# Designing a nanobody against a DUF427 protein

The target is a DUF427 domain-containing protein from Aurantimonadaceae.

Target sequence: MSLPSDLTFKTEAQSEPVIIRRHDAVIAATKAAVLVHAGEVPVYYVPRADVYEEHLVETEAGPAPIGTGRARFWSVTASGGGVEKAVWMLEDPTGDLESLTGHFGFDPDPFNITVG

Starting nanobody, numbered sequentially along the chain: QVQLQESGGGLVQAGGSLRLSCKASGITLSDYAMTWYRQAPGKERELVALIQDEFLIYTVDSVKGRFTISRDNVQNTVYLEMNNLKPEDTAVYYCNARDRSTGENYWGQGTQVTVSS

Predicted complex (target, then binder):
Amino acid sequence: MSLPSDLTFKTEAQSEPVIIRRHDAVIAATKAAVLVHAGEVPVYYVPRADVYEEHLVETEAGPAPIGTGRARFWSVTASGGGVEKAVWMLEDPTGDLESLTGHFGFDPDPFNITVG
Amino acid sequence: QVQLQESGGGLVQAGGSLRLSCKASGITLSDYAMTWYRQAPGKERELVALIQDEFLIYTVDSVKGRFTISRDNVQNTVYLEMNNLKPEDTAVYYCNARDRSTGENYWGQGTQVTVSS
């Protein structure tokens, strides 16, 4: 099987504050988010230090949502409804994704994400 | 031991102003992310504003331009300045402190804000 040799991912630093929430919980608060453009909807990545991990429960690892590797996954505990596997960390990001080492990625659907 | 005490609530007419205070003891405020929440009767608690440091300050859209969060590290106090108050701002306002290194959360007992039309 050939590798996708021309697969590229555009990363973009977000200089404005980014707040990621689920219902009444702040899940992340950062000035160092990175947007990753791999499809029509960009995905936010946040340095681990800026993530409110008290709201997360790690679950089974699996295929990464982006790239060809694997990711660790977390579900969000919720007072208004949990969300399974909505948060991940790439285990060994390479190439265009190497800067995402130590960052949590966030599924854009279940979160309220506010910039600025 | 950590204690947060809110004050400054009360009854105010629509269009009026209030300043809430959250006095912290037992901590160094700059090591915490400080947040104001509010809860109206029969509703879920909702985020109002967050301050982590001078570079990370956030206010939700429904109060943006009307409410300002700030902190005074000398007095170990967080403020919520509320202007152009509306009846829908009526709620109990709670201060929260989140330890940035441990993720431990502390809450005050809340202060009532009532905005009459």
């Amino acid at each position: 099987m050939s590798l996708p040799s021309d697969l590229t991912f555009k990363t973009e630093a977000q200089s404005e504050p980014v707040i990621i929430r689920r219902h009444d919980a702040v899940i992340a608060a950062t000035k160092a988010a990175v947007l990753v453009h791999a499809g029509e909807v960009p995905v936010y990545y946040v340095p681990r230090a800026d993530v409110y991990e008290e709201h997360l429960v790690e679950t089974e690892a699996g295929p990464a949502p982006i790239g060809t590797g694997r990711a660790r996954f977390w579900s969000v505990t919720a007072s208004g409804g949990g969300v399974e596997k909505a948060v991940w960390m790439l285990e060994d990001p390479t190439g265009d994704l190497e800067s995402l080492t130590g960052h949590f990625g966030f599924d854009p659907d279940p979160f309220n994400i506010t910039v600025g | 031991q950590v204690q947060l005490q809110e004050s400054g609530g009360g009854l105010v007419q629509a269009g009026g102003s209030l300043r809430l205070s959250c006095k912290a003891s037992g901590i160094t405020l700059s090591d915490y992310a400080m947040t104001w929440y509010r809860q109206a009767p029969g509703k879920e608690r909702e985020l109002v504003a967050l301050i982590q440091d001078e570079f990370l300050i956030y206010t939700v859209d429904s109060v943006k331009g009307r409410f300002t969060i700030s902190r005074d590290n000398v007095q170990n106090t967080v403020y919520l300045e509320m202007n152009n108050l509306k009846p829908e701002d009526t709620a109990v306002y709670y201060c929260n402190a989140r330890d940035r290194s441990t993720g431990e959360n502390y809450w005050g007992q809340g202060t009532q804000v009532t905005v009459s039309s």

All structures and binding effects here are computed estimates, with no experimental test behind them.

## The CDR2 and CDR3 contacts

Design 1 introduces Y58N into the starting nanobody, our initial reference. In CDR2, Y58 lies against target I19 and T114 and hydrogen-bonds to the latter. In the Y58N variant, the predicted bond with the target is much weaker than in the reference. No reliable binding position emerges, suggesting that a small amide cannot replace the broad surface and reach of tyrosine.

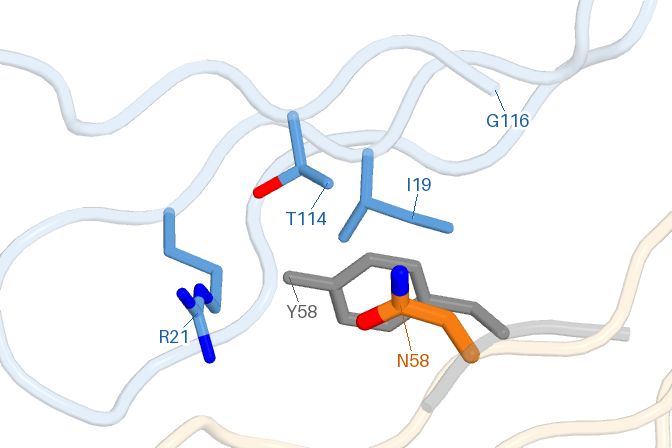
Y58N beside target I19, R21, T114 and G116, with the old side chain in gray, the new one in orange and target residues in blue. Throughout, dashed lines are the polar contacts of just the one model drawn; a bond that most other predictions lack is treated as absent in the text.

Design 2 makes R98K/S101R in CDR3. Binder R98 rests against target Y52 and forms a salt bridge with target E54, while binder S101 has no lasting contact. Predicted affinity following R98K/S101R turns out lower. The nanobody shifts: its K98 meets target D50, Y52 and the V51 backbone, and its R101 grazes target A49. Binder Q52 gains a hydrogen bond, but losses elsewhere, including the salt bridge from binder R45 to target D24, may outweigh it.

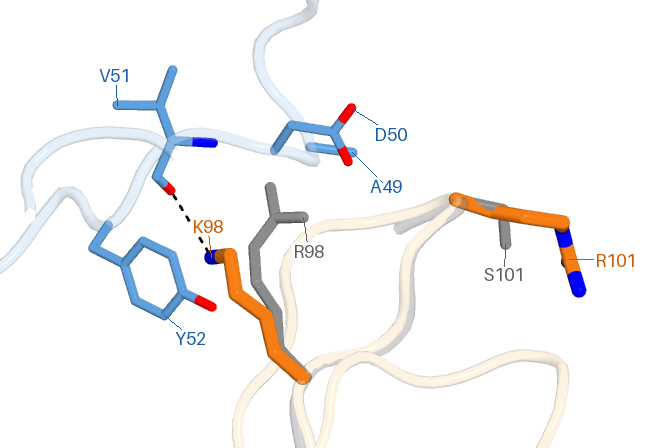
R98K/S101R near target A49, D50, V51 and Y52, with the old binder laid onto the new pose.

Design 3 makes L56Y, changing a CDR2 leucine that sits against target A29, T30 and K31. The L56Y variant shows far poorer predicted binding. The complex has no convincing arrangement, perhaps because the larger, rigid ring does not fit here.

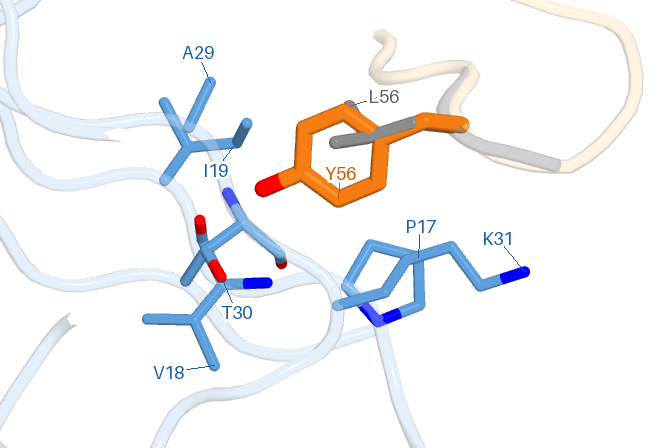
L56Y overlaid on the earlier pose, among target P17, I19, A29, T30 and K31.

Design 4 makes R98N, replacing the arginine that contacts target Y52 and E54. According to the prediction, R98N makes the binder much worse at holding the target. Its placement becomes uncertain, plausibly because asparagine lacks both the length and the positive charge suited to this acidic patch.

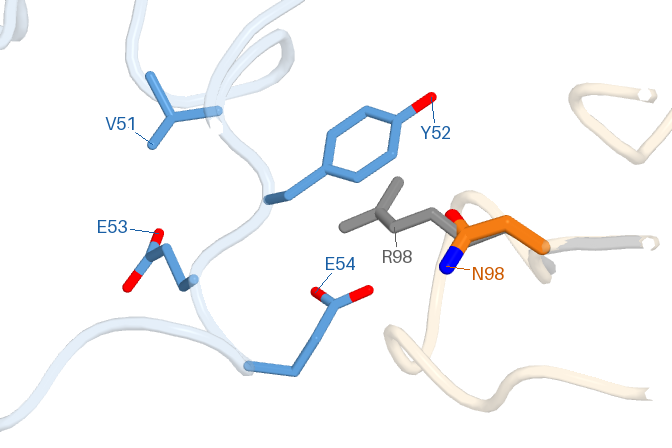
R98N overlaid on the earlier pose, near target V51, Y52, E53 and E54.

Design 5 makes Q52L in CDR2, where the glutamine only brushes target A29. Versus the reference, the Q52L variant is predicted to be the weaker binder. The leucine settles against target A29, and binder R100 pairs with target D50. However, framework residues R45 and L47 lose their respective contacts with target D24 and R21, which may cost more than the loops gain.

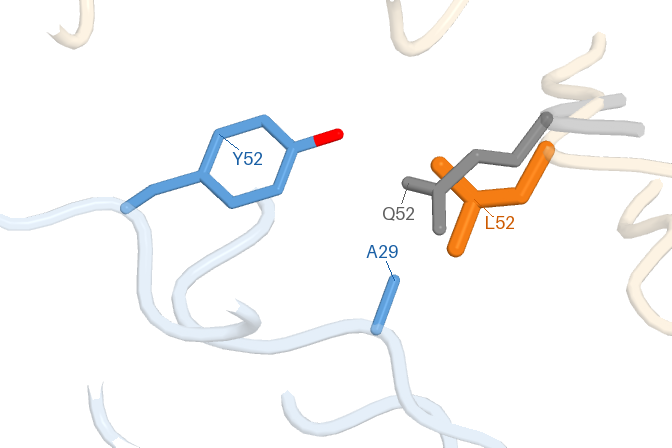
Q52L beside target A29 and Y52.

Design 6 makes R98K/N105Q. Both original CDR3 residues engage E54 on a target helix, and R98 also touches target Y52. In the R98K/N105Q variant, the modeled bond with the target is stronger than in the reference, so this becomes the new reference.

Binder K98 lies against target D50 and Y52 and hydrogen-bonds to the V51 backbone, while binder Q105 keeps the hydrogen bond to target E54. The nanobody shifts, giving up framework contacts with target D24 and R21. Its L50 now reaches target Y52, its D53 meets target K31, and its Q52 hydrogen-bonds to the target A29 backbone. Design 2 shifts similarly, so the lysine's partner mutation seems to matter. The longer glutamine may suit the new pose.

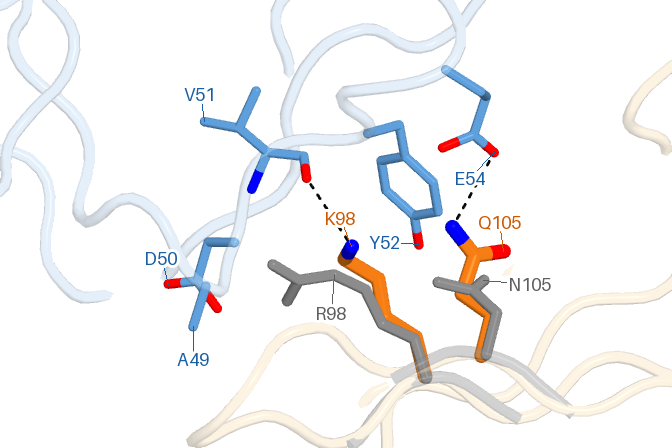
R98K/N105Q near target D50, V51, Y52 and E54, with the old binder laid onto the new pose.

## Around target K31 and Y52

Design 7 makes A33F/F55L. In CDR1, A33 lightly touches target Y52, and in CDR2, F55 grazes target P17 and K31. Computed affinity following A33F/F55L turns out far lower. The new ring presses on target A29 and D50, the leucine skims target P17, and binder Q52 loses its hydrogen bond to target A29. Crowding by the ring is plausible, although neither mutation is tested alone.

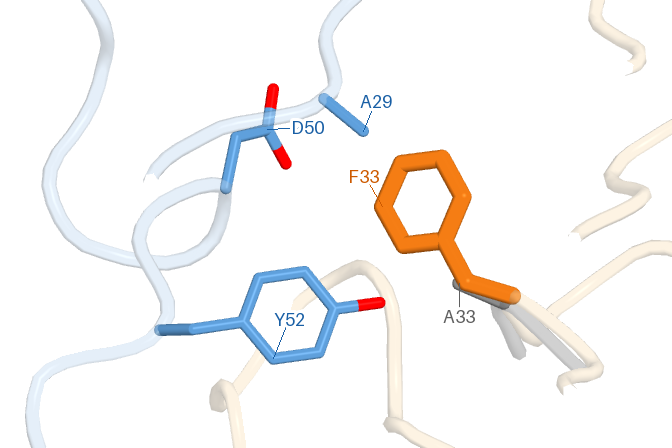
A33F beside target A29, D50 and Y52.

Design 8 makes F55E/Q105N, changing the phenylalanine near target P17 and K31 and the glutamine bonded to target E54. The F55E/Q105N variant shows poorer binding in the model. The glutamate forms a salt bridge with target K31, but the shorter asparagine has no stable partner. A salt bridge must repay the cost of shedding water, and this one may not offset the lost hydrogen bond.

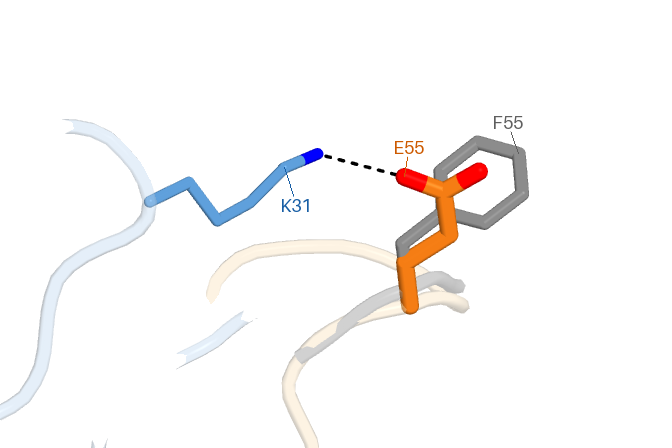
F55E beside target K31.

Design 9 makes L50R/Y58N in CDR2. Binder L50 contacts target A29 and Y52, while binder Y58 now covers target strand residues I19, R21 and V26 and hydrogen-bonds to R21. According to the prediction, L50R/Y58N leaves the binder far worse at holding the target. No dependable pose is found. Y58N is already damaging in design 1, so the effect of adding a charge at position 50 cannot be separated.

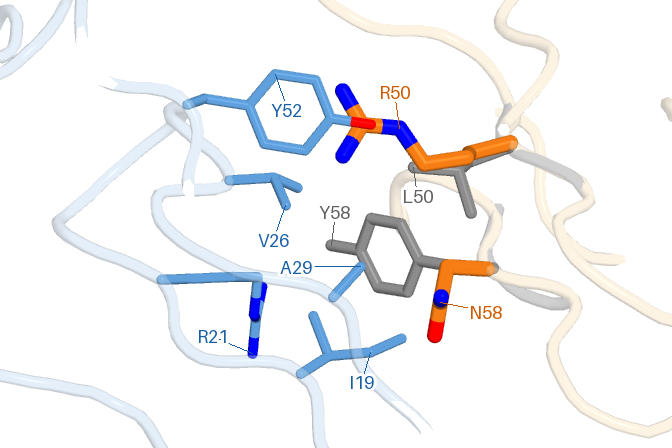
L50R/Y58N overlaid on the earlier pose, with target I19, R21, V26, A29 and Y52.

Design 10 makes D99F, replacing a CDR3 aspartate in marginal contact with target A49. Versus the reference, the D99F variant is expected to be much the weaker binder. The phenylalanine finds no consistent partner, and binder Q52 loses its hydrogen bond to target A29. Direct contacts hardly explain so large an effect; the aspartate may help shape the loop.

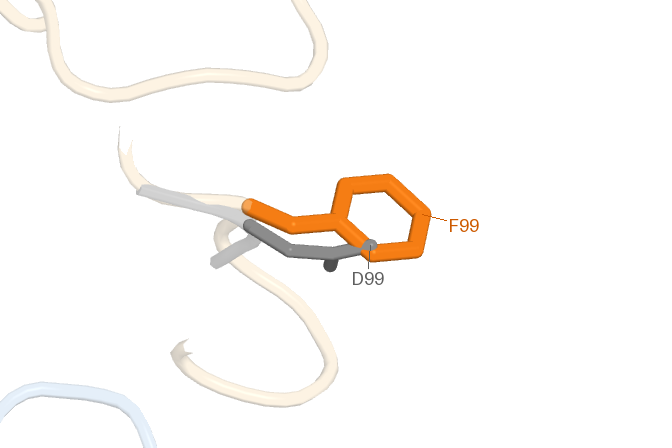
D99F, with no target residue close enough to be drawn.

## CDR2 between target P17 and K31

Design 11 makes L56M. In the reference, the leucine touches target P17, I19, A29, T30 and K31. In the L56M variant, the computed bond with the target is weaker than in the reference. Methionine touches the same residues, so the contacts leave the loss unexplained. Its longer, more flexible chain may be harder to accommodate.

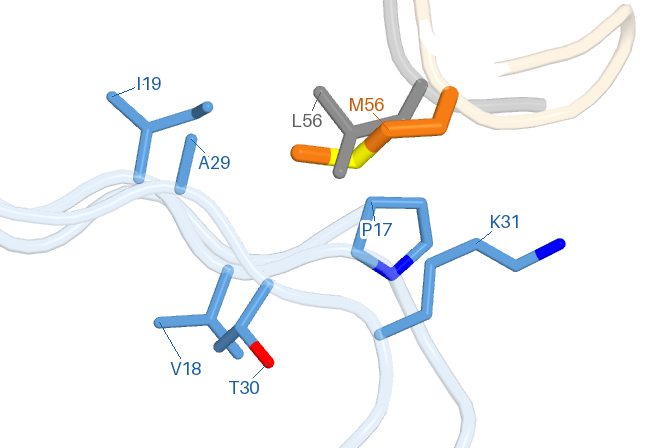
L56M among target P17, V18, I19, A29, T30 and K31.

Design 12 makes Q52L on the R98K/N105Q background, where the glutamine hydrogen-bonds to the target A29 backbone. Predicted affinity following Q52L turns out higher, and the mutation joins the reference.

Binder L52 now covers target A29, T30 and K31, while binder L56 leaves those residues and lies along target P17, V18 and I19. Binder R100 also meets target K31, and binder D61 approaches target D24, both like-charge pairings. The nonpolar packing of L52 probably outweighs these and the lost hydrogen bond. Comparison with design 5 shows that one mutation can have opposite effects in different backgrounds, here probably because the pose has changed.

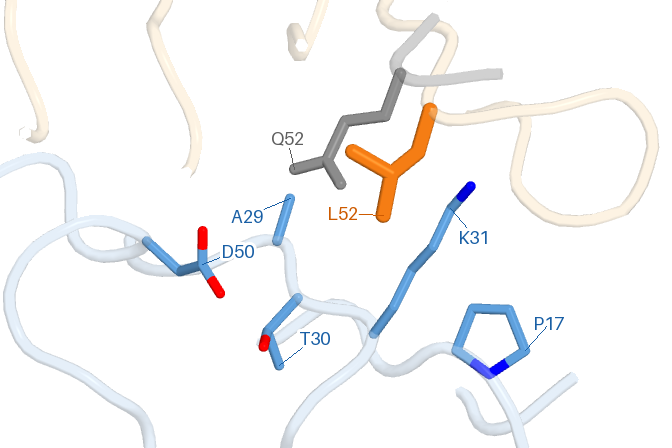
Q52L near target P17, A29, T30, K31 and D50.

Design 13 makes L56G, removing the side chain that lies along target P17, V18 and I19. The L56G variant shows far better predicted binding and becomes the reference. Glycine only skims target P17 and I19, while binder F55 settles onto P17 and binder D53 loses its packing against target K31. With binder L52 covering the target loop, bulk at position 56 may be an obstacle. Glycine may also allow a more favorable backbone conformation.

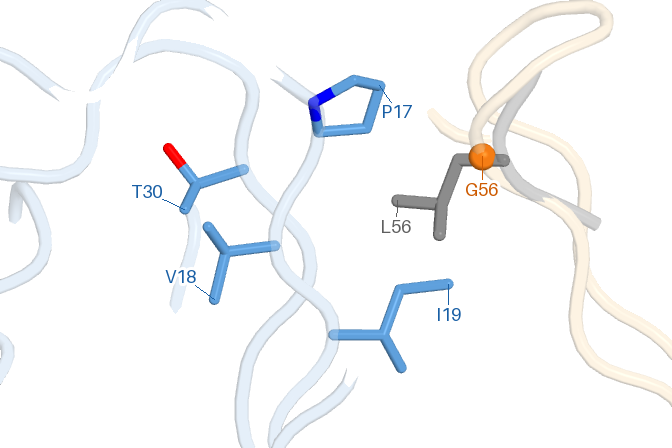
L56G beside target P17, V18, I19 and T30.

## The loops facing target A49 to E54 and P17 to K31

Design 14 makes T35I/G103S. In CDR1, T35 just reaches target Y52, and in CDR3, G103 brushes target A49. According to the prediction, T35I/G103S makes the binder worse at holding the target. Both new side chains pack against those same partners, but target D24 loses a hydrogen bond from binder Y58 and contact with binder V60. Added bulk in one region may loosen another.

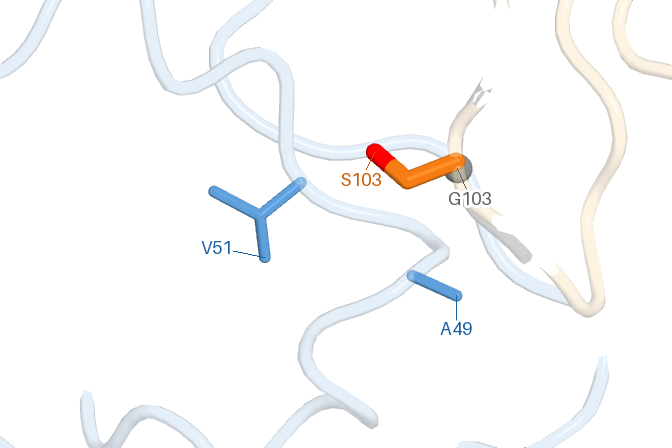
G103S beside target A49 and V51.

Design 15 makes L52Q, replacing the leucine that covers target A29, T30 and K31. Versus the reference, the L52Q variant is modeled as the weaker binder. Glutamine hydrogen-bonds to the backbone of target V18 and T30 and still touches A29, but binder F55 and Y58 lose their packing on target P17 and I19, respectively. In this pose, the nonpolar fit appears more valuable than the added hydrogen bonds.

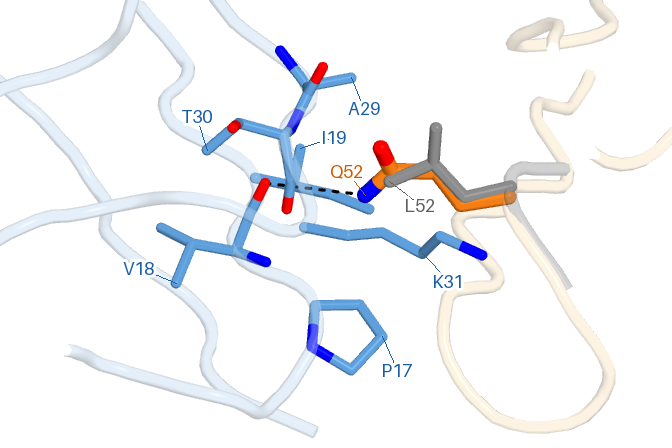
L52Q among target P17, V18, I19, A29, T30 and K31.

Design 16 makes G103F/Q105N. The glycine grazes target A49, while the glutamine rests on target Y52 and hydrogen-bonds to E54. In the G103F/Q105N variant, the predicted bond with the target is much weaker than in the reference. The ring lies against target R48 and A49, but the asparagine scarcely reaches target Y52 and E54. New links from binder S30 to target K31 and from binder R100 to target D50 do not rescue it. Bulk at 103 and lost reach at 105 may both contribute.

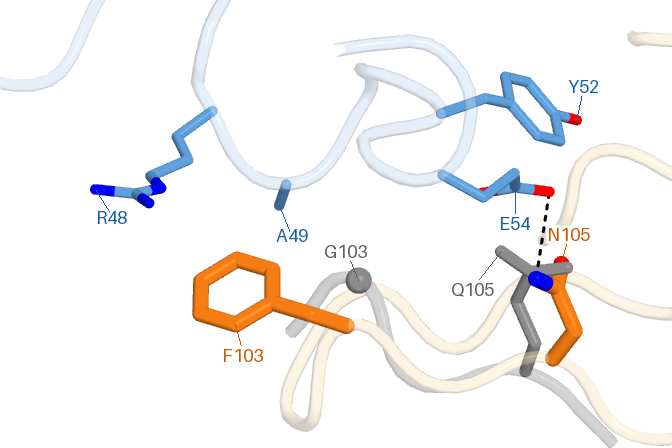
G103F/Q105N near target R48, A49, Y52 and E54.

Design 17 makes K98Y. The lysine contacts target D50 and Y52 and hydrogen-bonds to the V51 backbone. Computed affinity following K98Y turns out far lower. The binder cannot be placed with confidence, and a wide, neutral ring is probably a poor substitute for a slender, positive chain.

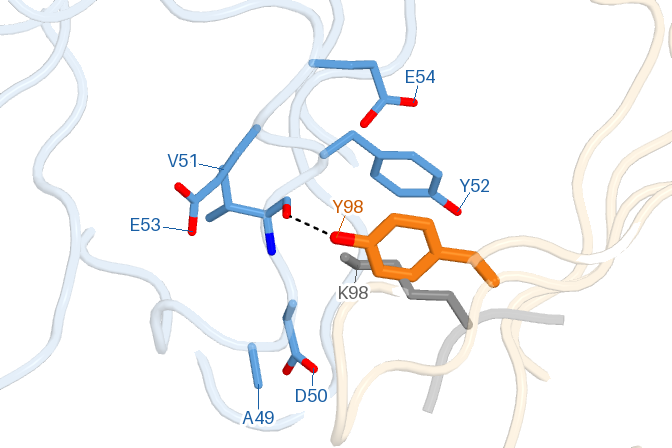
K98Y overlaid on the earlier pose, near target D50, V51, Y52 and E54.

Design 18 makes G56R, where the glycine lightly touches target P17 and I19. The G56R variant shows far poorer binding in the prediction. No well-defined complex results. Together with the tyrosine, methionine and glycine results, this suggests that position 56 has little room to spare.

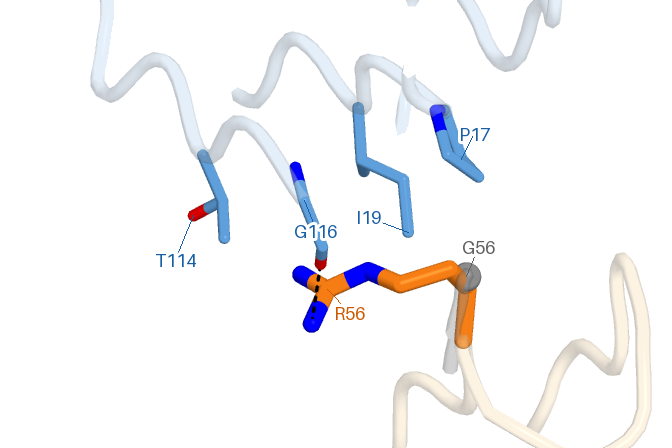
G56R overlaid on the earlier pose, with target P17, I19, T114 and G116.

## The interface as a whole

The best design overall is design 13, which carries Q52L/L56G/R98K/N105Q. It is predicted to bind far better than the starting nanobody, and its interface is modeled with confidence.

Final sequence: QVQLQESGGGLVQAGGSLRLSCKASGITLSDYAMTWYRQAPGKERELVALILDEFGIYTVDSVKGRFTISRDNVQNTVYLEMNNLKPEDTAVYYCNAKDRSTGEQYWGQGTQVTVSS

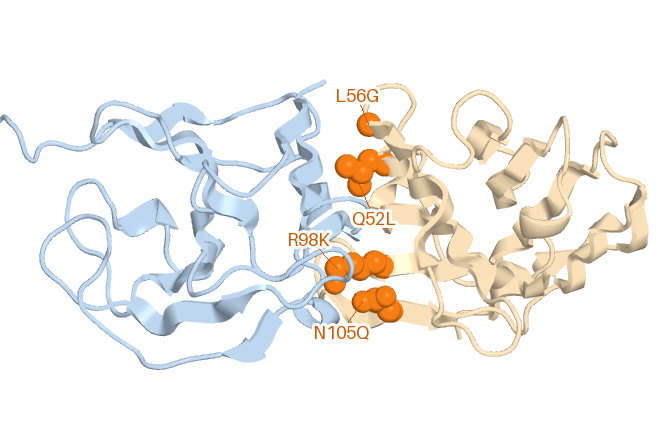
The final complex, with the target in pale blue, the binder in pale orange and the side chains that differ from the start as orange spheres.

In CDR2, the predictions favor a largely nonpolar face. Leucine at binder position 52 covers the target loop from A29 to K31, though it helps only in the pose adopted with R98K/N105Q. Glycine at 56 appears to leave room for binder F55 to meet target P17. Tyrosine at 58 spans target I19, R21 and V26 and hydrogen-bonds to R21 and D24. Around these, binder L47 contacts target V26, binder L50 contacts target A29 and Y52, and binder D53 forms a salt bridge with target K31.

In CDR3, the predictions favor long, polar side chains facing target D50 to E54. A positively charged lysine at binder position 98 reaches the target V51 backbone, paired with a glutamine at 105 that reaches target E54.

The models argue against large side chains at binder position 56, neutral replacements at 98, asparagine at 58 and phenylalanine at 99. Adding bulk at 33, 35 or 103 and shortening 105 also look unfavorable, although that evidence comes only from paired mutations. On this target, the predictions reward a new contact only when the rest of the interface still fits well.